# Substitutions in an antibody Fv against a PemK/MazF family toxin

The target was a type II toxin-antitoxin system PemK/MazF family toxin.

Target sequence: MKPGRASPTPNRWPTTPTGSHSTLVTTPHNRSARGEVWLAQVDKPRPVVVLTRDPLAGMLNAVIAAPVTSTIRGLSTEVTVGPRDGVRRESVANLDNVQLVPRTRLIRRVGRVRPETIAAICRALAIATGCQP

Starting Fv, with VH and VL each numbered sequentially: VH: EVKLVESGGGLVKPGGSLKLSCAASGFTLSEGLMSWIRQTPEKRLEWVATIRLGDDTTYYPDSVKGRFTISKDNARNTLYLQMSSLRSGDTALYYCTRSSKSSPAIIVWGQGTTVTVSS VL: DVLMTQTPLSLPVSLGDQASISCRSSQSVDPYEPMEELEWYLQKPGQSPKLLIYKVSNRFSGVPDRFSGSGSGTDFTLKISRVEAEDLGVYYCFQSQGAPYTFGSGTKLEIK

In silico complex, binder last:
């Protein structure tokens, strides 16, 4: 809350060092970055790939993410992910179900996908949304 | 309309190699899953290999990994299973299969081709 | 690996009887996903297997409504409300949720 200023509600949380409430600063495990794989509470607990661009992925109250599933159907809107990305089994990121995930629903980071996987995800998202060059 | 026809089975000695073919008709090998499933003489069904048709990603159980290779040829509309280092436990009727696009459930089976590994 | 255990291995029936076949998985595929990709196949003598049920309870196109699937967690059941002669053969459950994909050992439905 800034000194000498009154407003309806916006200054009930901390600001810079003198007014900071450490309880309102998210823990490091809630600061996501593009390409990270997080366990998230969506329809049920599942891994998601964070797609929101940096640096906004670590700053916004919610991120765009693609859910990960072990159910593989072979669709062009799926992108393979696996143990090297932090999931336990061969899986896919499902771009037909990309969604907005609040940071409060990001439980813990389990890995990070490689740059070529992000490129594949962008292509699959274009297909899923009907956006083609 | 959709049809899968396997061929290339036969008798082979342990340690030998064999290449199975599966001619597909009624669809193109552009998207979805195709798999090889085998049925042992004891009538057990075993998953052998899967390929994602769109990007050629492949999956195998440990029992065949490194010995079997699933592949396809889009121009010939044909799926393959290259088998090497064959063992007596590989004796089976090998089915070519195609899954639904809405689930991994197998909706099309070929008639199978028999592989017998015997000394 | 997820082992699929079917019981019974042989199920003798009279035509018109209800039949019930059990399939139990040794575990869930992983901690993030329950078993949802569970299928039932029927193989008649001399034929390839044919899909009956997918996603636990959905009948495949052309499958009579006397077939029903149910279950959750690790326990799954196929029921046939009134067995007909065309229903005889070997029934297999299959988990297609996570590699390695695994079949049950089969249940032979046969006439007493």
């Amino acid at each position: 809350m800034k000194p000498g200023r009154a407003s309806p509600t916006p200054n009930r949380w901390p600001t810079t060092p003198t007014g900071s409430h450490s309880t309102l600063v998210t823990t490091p495990h809630n600061r996501s970055a593009r390409g990270e794989v997080w366990l998230a509470q969506v329809d049920k607990p599942r891994p998601v790939v964070v797609l929101t661009r940096d640096p906004l992925a670590g700053m916004l109250n919610a991120v765009i993410a693609a859910p990960v599933t072990s159910t593989i159907r072979g669709l062009s809107t799926e992108v393979t992910v696996g143990p090297r990305d932090g999931v336990r089994r061969e899986s896919v990121a499902n771009l037909d179900n990309v969604q907005l995930v609040p940071r409060t629903r990001l439980i813990r980071r389990v890995g990070r996908v490689r740059p070529e996987t992000i490129a594949a995800i962008c292509r699959a998202l274009a297909i899923a949304t009907g956006c083609q060059p | 309309e959709v049809k899968l026809v396997e061929s290339g089975g036969g008798l082979v000695k342990p340690g030998g190699s064999l290449k199975l073919s599966c001619a597909a008709s009624g669809f193109t090998l552009s998207e979805g899953l195709m798999s090889w499933i085998r049925q042992t003489p004891e009538k057990r069904l075993e998953w052998v290999a899967t390929i994602r048709l769109g990007d050629d990603t492949t999956y195998y159980p440990d029992s065949v990994k490194g010995r079997f290779t699933i592949s396809k040829d889009n121009a010939r509309n044909t799926l393959y299973l290259q088998m090497s280092s064959l063992r007596s436990g590989d004796t089976a009727l090998y089915y070519c299969t195609r899954s639904s696009k809405s689930s991994p459930a197998i909706i099309v089976w070929g008639q199978g081709t028999t592989v017998t590994v015997s000394s | 690996d997820v082992l699929m255990t079917q019981t019974p291995l042989s199920l003798p029936v009279s035509l018109g009887d209800q039949a019930s076949i059990s399939c139990r998985s040794s575990q869930s595929v992983d901690p993030y996903e329950p078993m949802e990709e569970l299928e039932w196949y029927l193989q008649k003598p001399g034929q390839s297997p044919k899909l009956l049920i997918y996603k636990v309870s959905n009948r495949f196109s052309g499958v009579p409504d006397r077939f029903s699937g149910s279950g959750s967690g690790t326990d799954f059941t196929l029921k046939i409300s009134r067995v007909e002669a065309e229903d005889l053969g070997v029934y297999y459950c299959f988990q297609s949720q996570g590699a390695p994909y695994t079949f049950g050992s089969g249940t032979k439905l046969e006439i007493k």

All structures and binding effects here were predicted rather than measured, so experiments might disagree.

## 1. VH L33V and VH S100N

In the starting design, the first parent, VH L33 in CDR-H1 lay against target loop residues I72, R73 and G74, while VH S100 in CDR-H3 grazed R73. The calculation strongly disfavored the mutant, which had no reliable binding pose. The shorter valine may have fallen short of the loop, though the bulkier asparagine could also have been responsible.

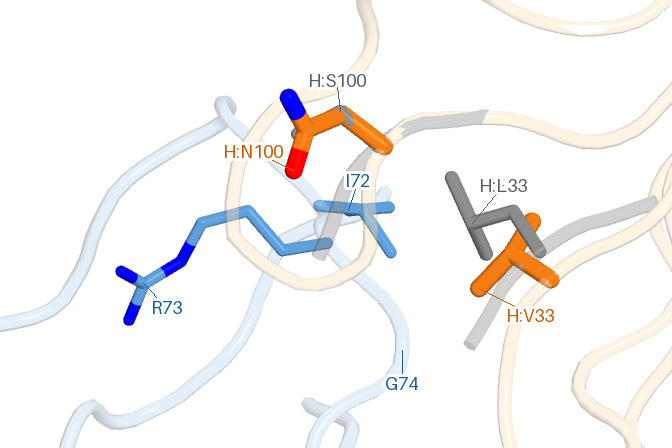
VH L33V and VH S100N near target I72, R73 and G74, with old side chains gray, new ones orange and target residues blue. The close-ups each come from a single predicted structure, whose polar contacts are dashed; the text follows the consensus of the predictions, so the two can differ.

## 2. VH L33I and VL Y32R

This mutant exchanged the same leucine for its isomer and replaced VL Y32 in CDR-L1, which rested on target L39 and P47. The modelled interface deteriorated. VH I33 only skimmed target I72, R73 and G74, while VL R32 lay against L39 and P45. Branching nearer the backbone probably fitted the loop less well, and arginine may have been a poorer cover than an aromatic ring for a nonpolar patch.

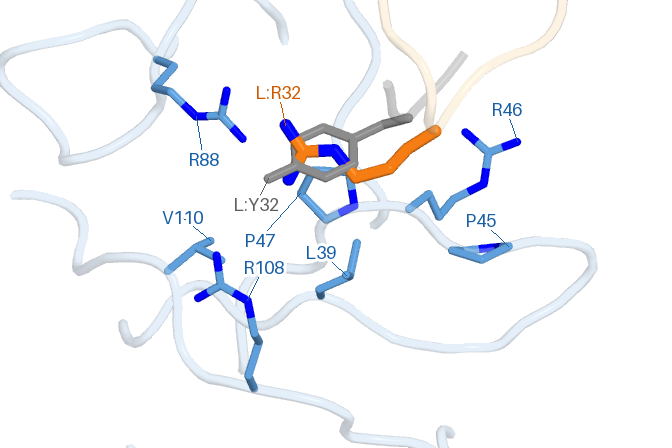
VL Y32R with nearby target residues, including L39, P45 and P47.

## 3. VH E31Y and VL E33F

VH E31 in CDR-H1 leaned on target L75. VL E33 in CDR-L1 formed a salt bridge with target R46 and hydrogen bonds with T69 and S70. Introducing aromatic rings at these sites was computed to be highly unfavorable, and no dependable pose emerged. Phenylalanine cannot reproduce a carboxylate's polar bonds, a plausible cause, although the tyrosine's share was unknown.

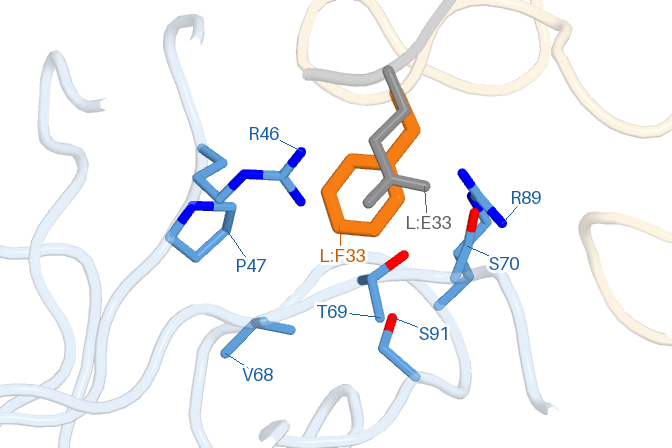
VL E33F near target R46, T69 and S70.

## 4. VH L33Q and VH S100E

Polar glutamine replaced the leucine on target I72, R73 and G74, and glutamate replaced the serine at the edge of R73. The modelled interface deteriorated sharply, leaving the Fv's placement uncertain. Any attraction between glutamate and R73 was apparently insufficient, and an amide may have suited the leucine's packing role poorly.

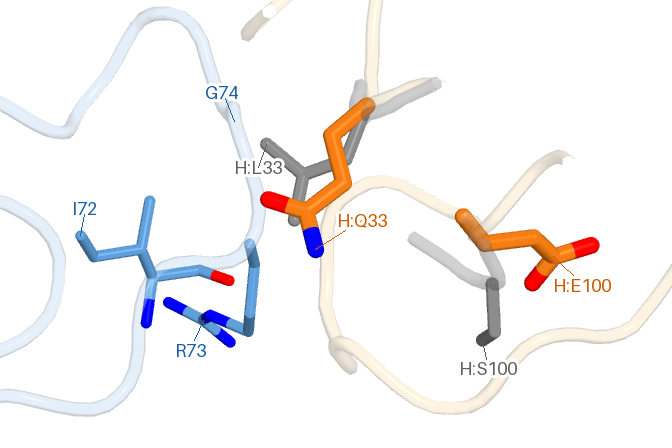
VH L33Q and VH S100E beside target I72, R73 and G74.

## 5. VH Y59F and VL P34G

VH Y59 in CDR-H2 contacted target I72 and E90, and VL P34 in CDR-L1 sat against target K44. This mutant was heavily disfavored by the calculation and yielded no credible pose. The tyrosine lost only its hydroxyl, whereas exchanging rigid proline for flexible glycine could have loosened CDR-L1. Neither effect was tested alone.

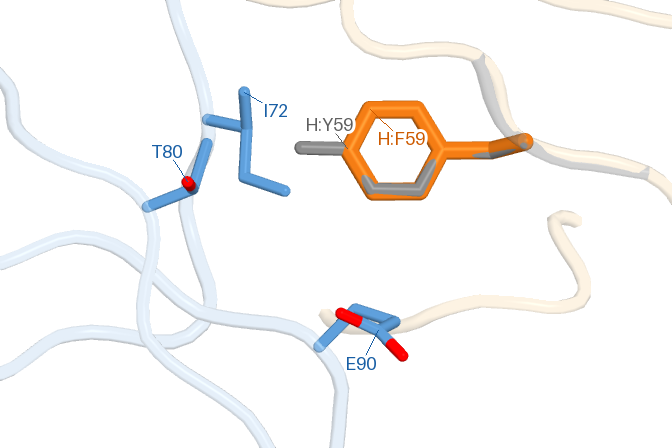
VH Y59F near target I72, T80 and E90.

## 6. VH G32L and VH S100N

The backbone of VH G32 in CDR-H1 was hydrogen-bonded to that of target G74, and VH S100 lightly touched R73. The pair was computed to be very unfavorable, with no trustworthy complex. Such a close approach between backbones may have left no room for leucine. However, every mutant at VH S100 had also fared badly, so the asparagine remained suspect.

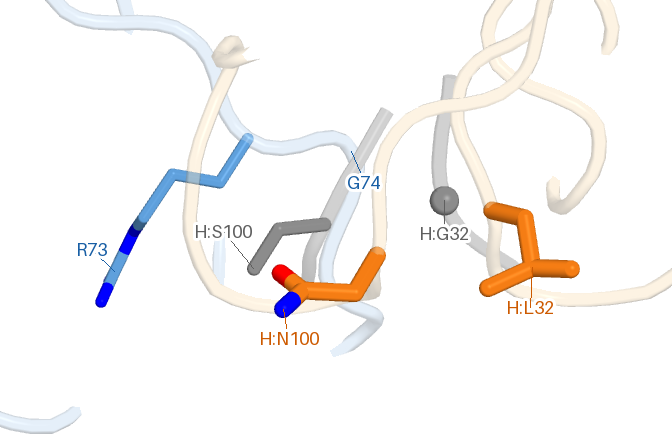
VH G32L and VH S100N beside target R73 and G74.

## 7. VL D30G and VL E37Q

These substitutions neutralized two acidic residues in CDR-L1: VL D30, which brushed target R89, and VL E37, which rested on T71. The modelled interface deteriorated severely, and the pose could not be established. Less negative charge may have reduced attraction to this arginine-rich surface, or glycine may have unsettled the CDR.

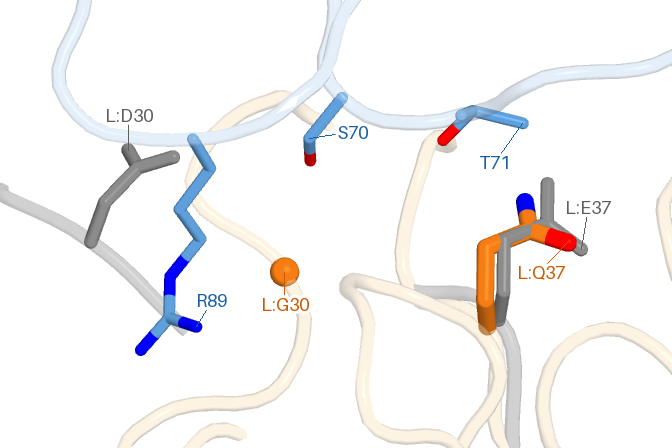
VL D30G and VL E37Q near target S70, T71 and R89.

## 8. VH R52Q and VH Y59L

VH R52 in CDR-H2 lay against target I72, G74 and T80, and engaged strand residue E78 through a salt bridge and a hydrogen bond to its backbone. VH Y59 touched target I72 and E90. The calculation was essentially indifferent to replacing them, so the parent stayed.

VH Q52 retained only the contacts with I72 and G74, and VH L59 only that with E90. Elsewhere, hydrogen bonds appeared from VH E31 to target S76 and between the backbones of VH G54 and target G74, and VL P31 met target R88. These gains perhaps offset the losses, which suggested that the salt bridge was dispensable.

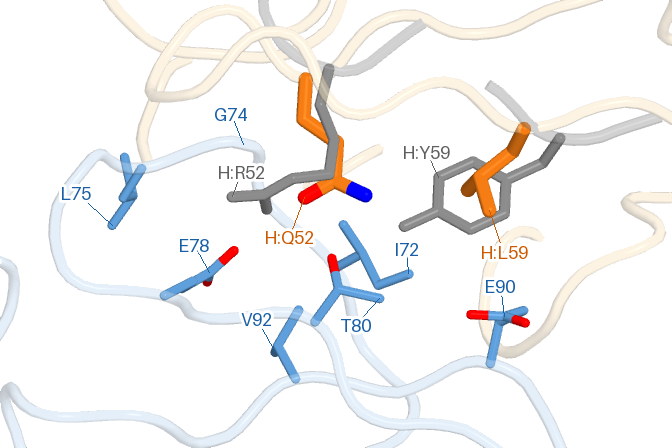
VH R52Q and VH Y59L with target residues including I72, G74, E78, T80 and E90.

## 9. VH T57I and VH P104T

VH T57 in CDR-H2 contacted target strand residue T80, and VH P104 in CDR-H3 lay on T71. Together the substitutions were strongly disfavored by the calculation, which found no convincing pose. Proline restrains the backbone, so its removal might have disturbed the shape of CDR-H3, but this mutant alone could not separate the two effects.

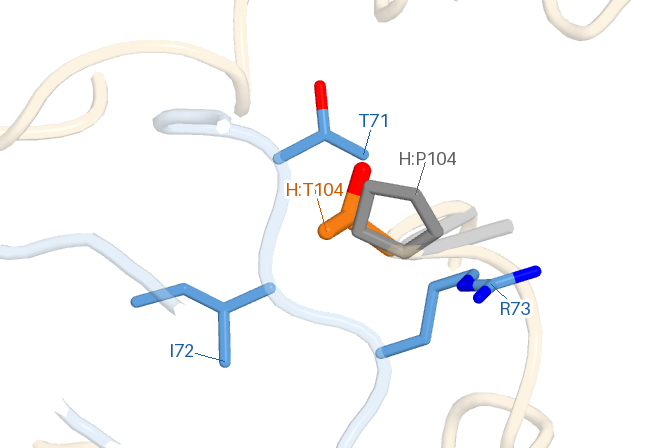
VH P104T near target T71, I72 and R73.

## 10. VH P104A and VL E33D

Alanine replaced the proline on target T71, and aspartate shortened the glutamate that bonded to target R46, T69 and S70. The result was computed to be much less favorable than the parent, with no settled binding mode. Aspartate kept the charge but may have lacked the reach, and losing the proline was again a possible cause.

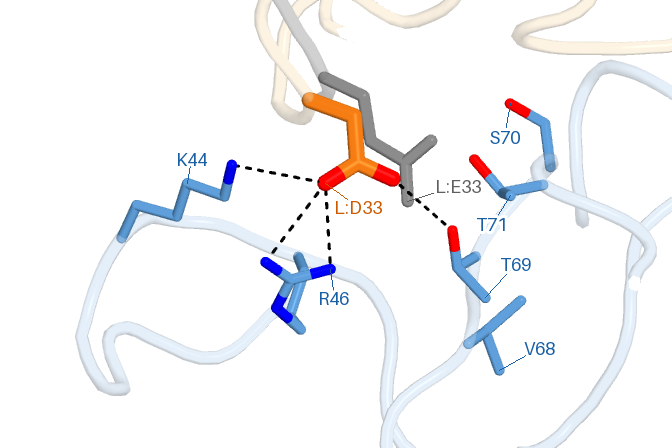
VL E33D with target residues including R46, T69 and S70.

## 11. VH L33V and VH P104T

This mutant combined substitutions at the leucine covering target I72 to G74 and the proline against neighboring T71. The modelled interface deteriorated greatly, and no pose was well supported. Each substitution had now fared poorly with different partners, consistent with this target loop needing closely fitted side chains.

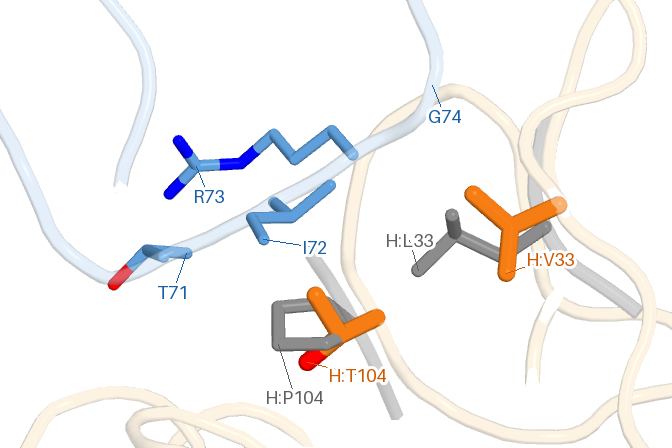
VH L33V and VH P104T along target T71, I72, R73 and G74.

## 12. VH G54F and VL S28R

Neither VH G54 in CDR-H2 nor VL S28 in CDR-L1 had any persistent contact with the target. The calculation favored the mutant, which became the new parent.

VH F54 settled against target S76, while VL R28 still made no lasting contact. VH E31 gained a hydrogen bond to S76, and VH R52 gained one to T80 while losing its salt bridge with E78. VL E33 also lost its packing against target S70. The ring probably helped by covering previously unused loop surface, although an indirect contribution from the arginine could not be excluded.

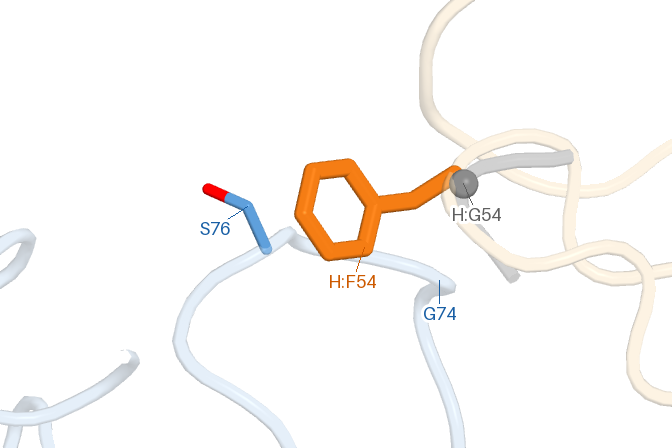
VH G54F near target G74 and S76.

## 13. VH T57I and VH S102R

In the new parent, VH T57 made only glancing contact with target T80, as did VH S102 in CDR-H3 with R73. These substitutions were computed to be favorable and were carried forward into the next parent.

VH I57 packed against T80, whereas VH R102 remained at the fringe of R73. VH R52 traded its hydrogen bond to T80 for packing and recovered the E78 salt bridge, and VL E33 regained a hydrogen bond to the target S70 backbone. The larger, nonpolar isoleucine plausibly fitted better against the methyl group of T80, though its effect was not isolated. Its success here pointed to VH P104T as the likelier problem in mutant 9, with the caveat that the parents differed.

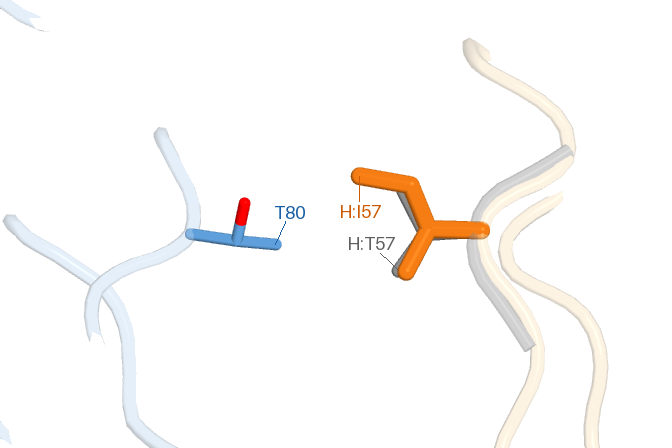
VH T57I beside target T80.

## 14. VH S103D and VL G98S

VH S103 in CDR-H3 just reached target R73, and VL G98 in CDR-L3 just reached R89. The modelled interface deteriorated with these substitutions, and the parent was retained.

Both new residues stayed marginal, and the aspartate formed no salt bridge with R73. Meanwhile VL Q97 lost its hydrogen bonds to target S70 and T71, and VL A99 lost its backbone hydrogen bond to R89. Since these residues flanked the glycine, serine may have shifted the CDR-L3 backbone between them.

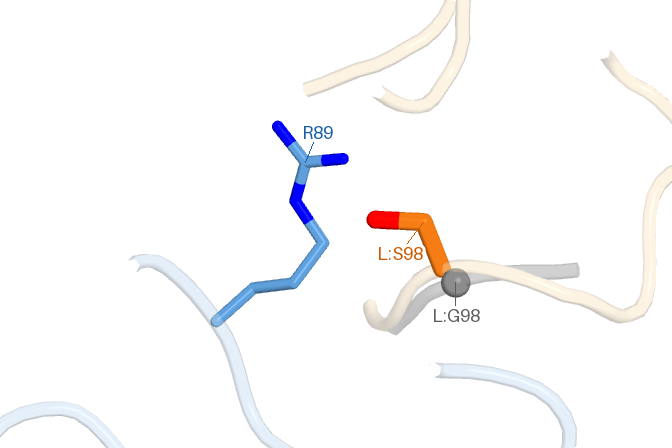
VL G98S beside target R89.

## The final design and what the target favors

Mutant 13 was the best overall, carrying VH G54F, VH T57I, VH S102R and VL S28R. The calculation strongly favored it over the starting design and placed it on the target with confidence.

Final sequence: VH: EVKLVESGGGLVKPGGSLKLSCAASGFTLSEGLMSWIRQTPEKRLEWVATIRLFDDITYYPDSVKGRFTISKDNARNTLYLQMSSLRSGDTALYYCTRSSKRSPAIIVWGQGTTVTVSS VL: DVLMTQTPLSLPVSLGDQASISCRSSQRVDPYEPMEELEWYLQKPGQSPKLLIYKVSNRFSGVPDRFSGSGSGTDFTLKISRVEAEDLGVYYCFQSQGAPYTFGSGTKLEIK

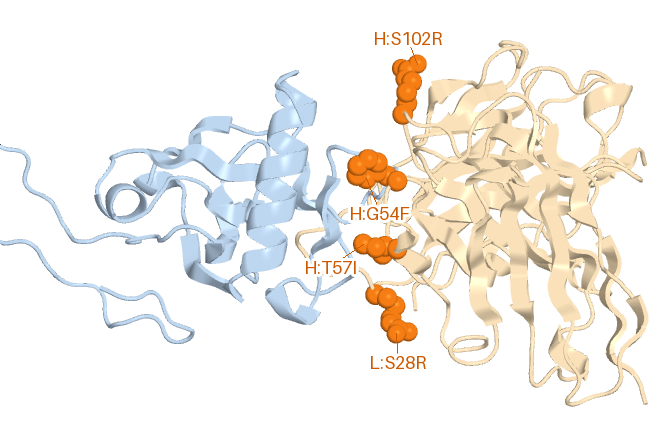
The final complex, with the target pale blue, the binder pale orange and side chains that differ from the start as orange spheres.

The predictions favored a binder fitted closely around the target's S70 to S76 loop. On VH, that meant glycine at 32 for backbone pairing with G74, leucine at 33 against I72 to G74, proline at 104 on T71, and glutamate at 31 bonding to S76. Larger nonpolar side chains at VH 54 and 57, covering S76 and T80, accompanied the gains, while VH R52 and Y59 could be replaced together at little computed cost.

On VL, the predictions favored an aromatic Y32 on the nonpolar patch around target L39, a full-length glutamate at 33 beside T69 and S70, and P34 and acidic E36 against K44. They also favored keeping VL G98, whose neighbors Q97 and A99 bonded to target S70, T71 and R89.

Because substitutions always came in pairs, these individual preferences remained inferences. The changes to avoid, on the computed evidence, were beta-branched or polar residues at VH 33, added bulk at VH 32 or 100, removal of the contacting prolines, and loss of acidic residues from CDR-L1.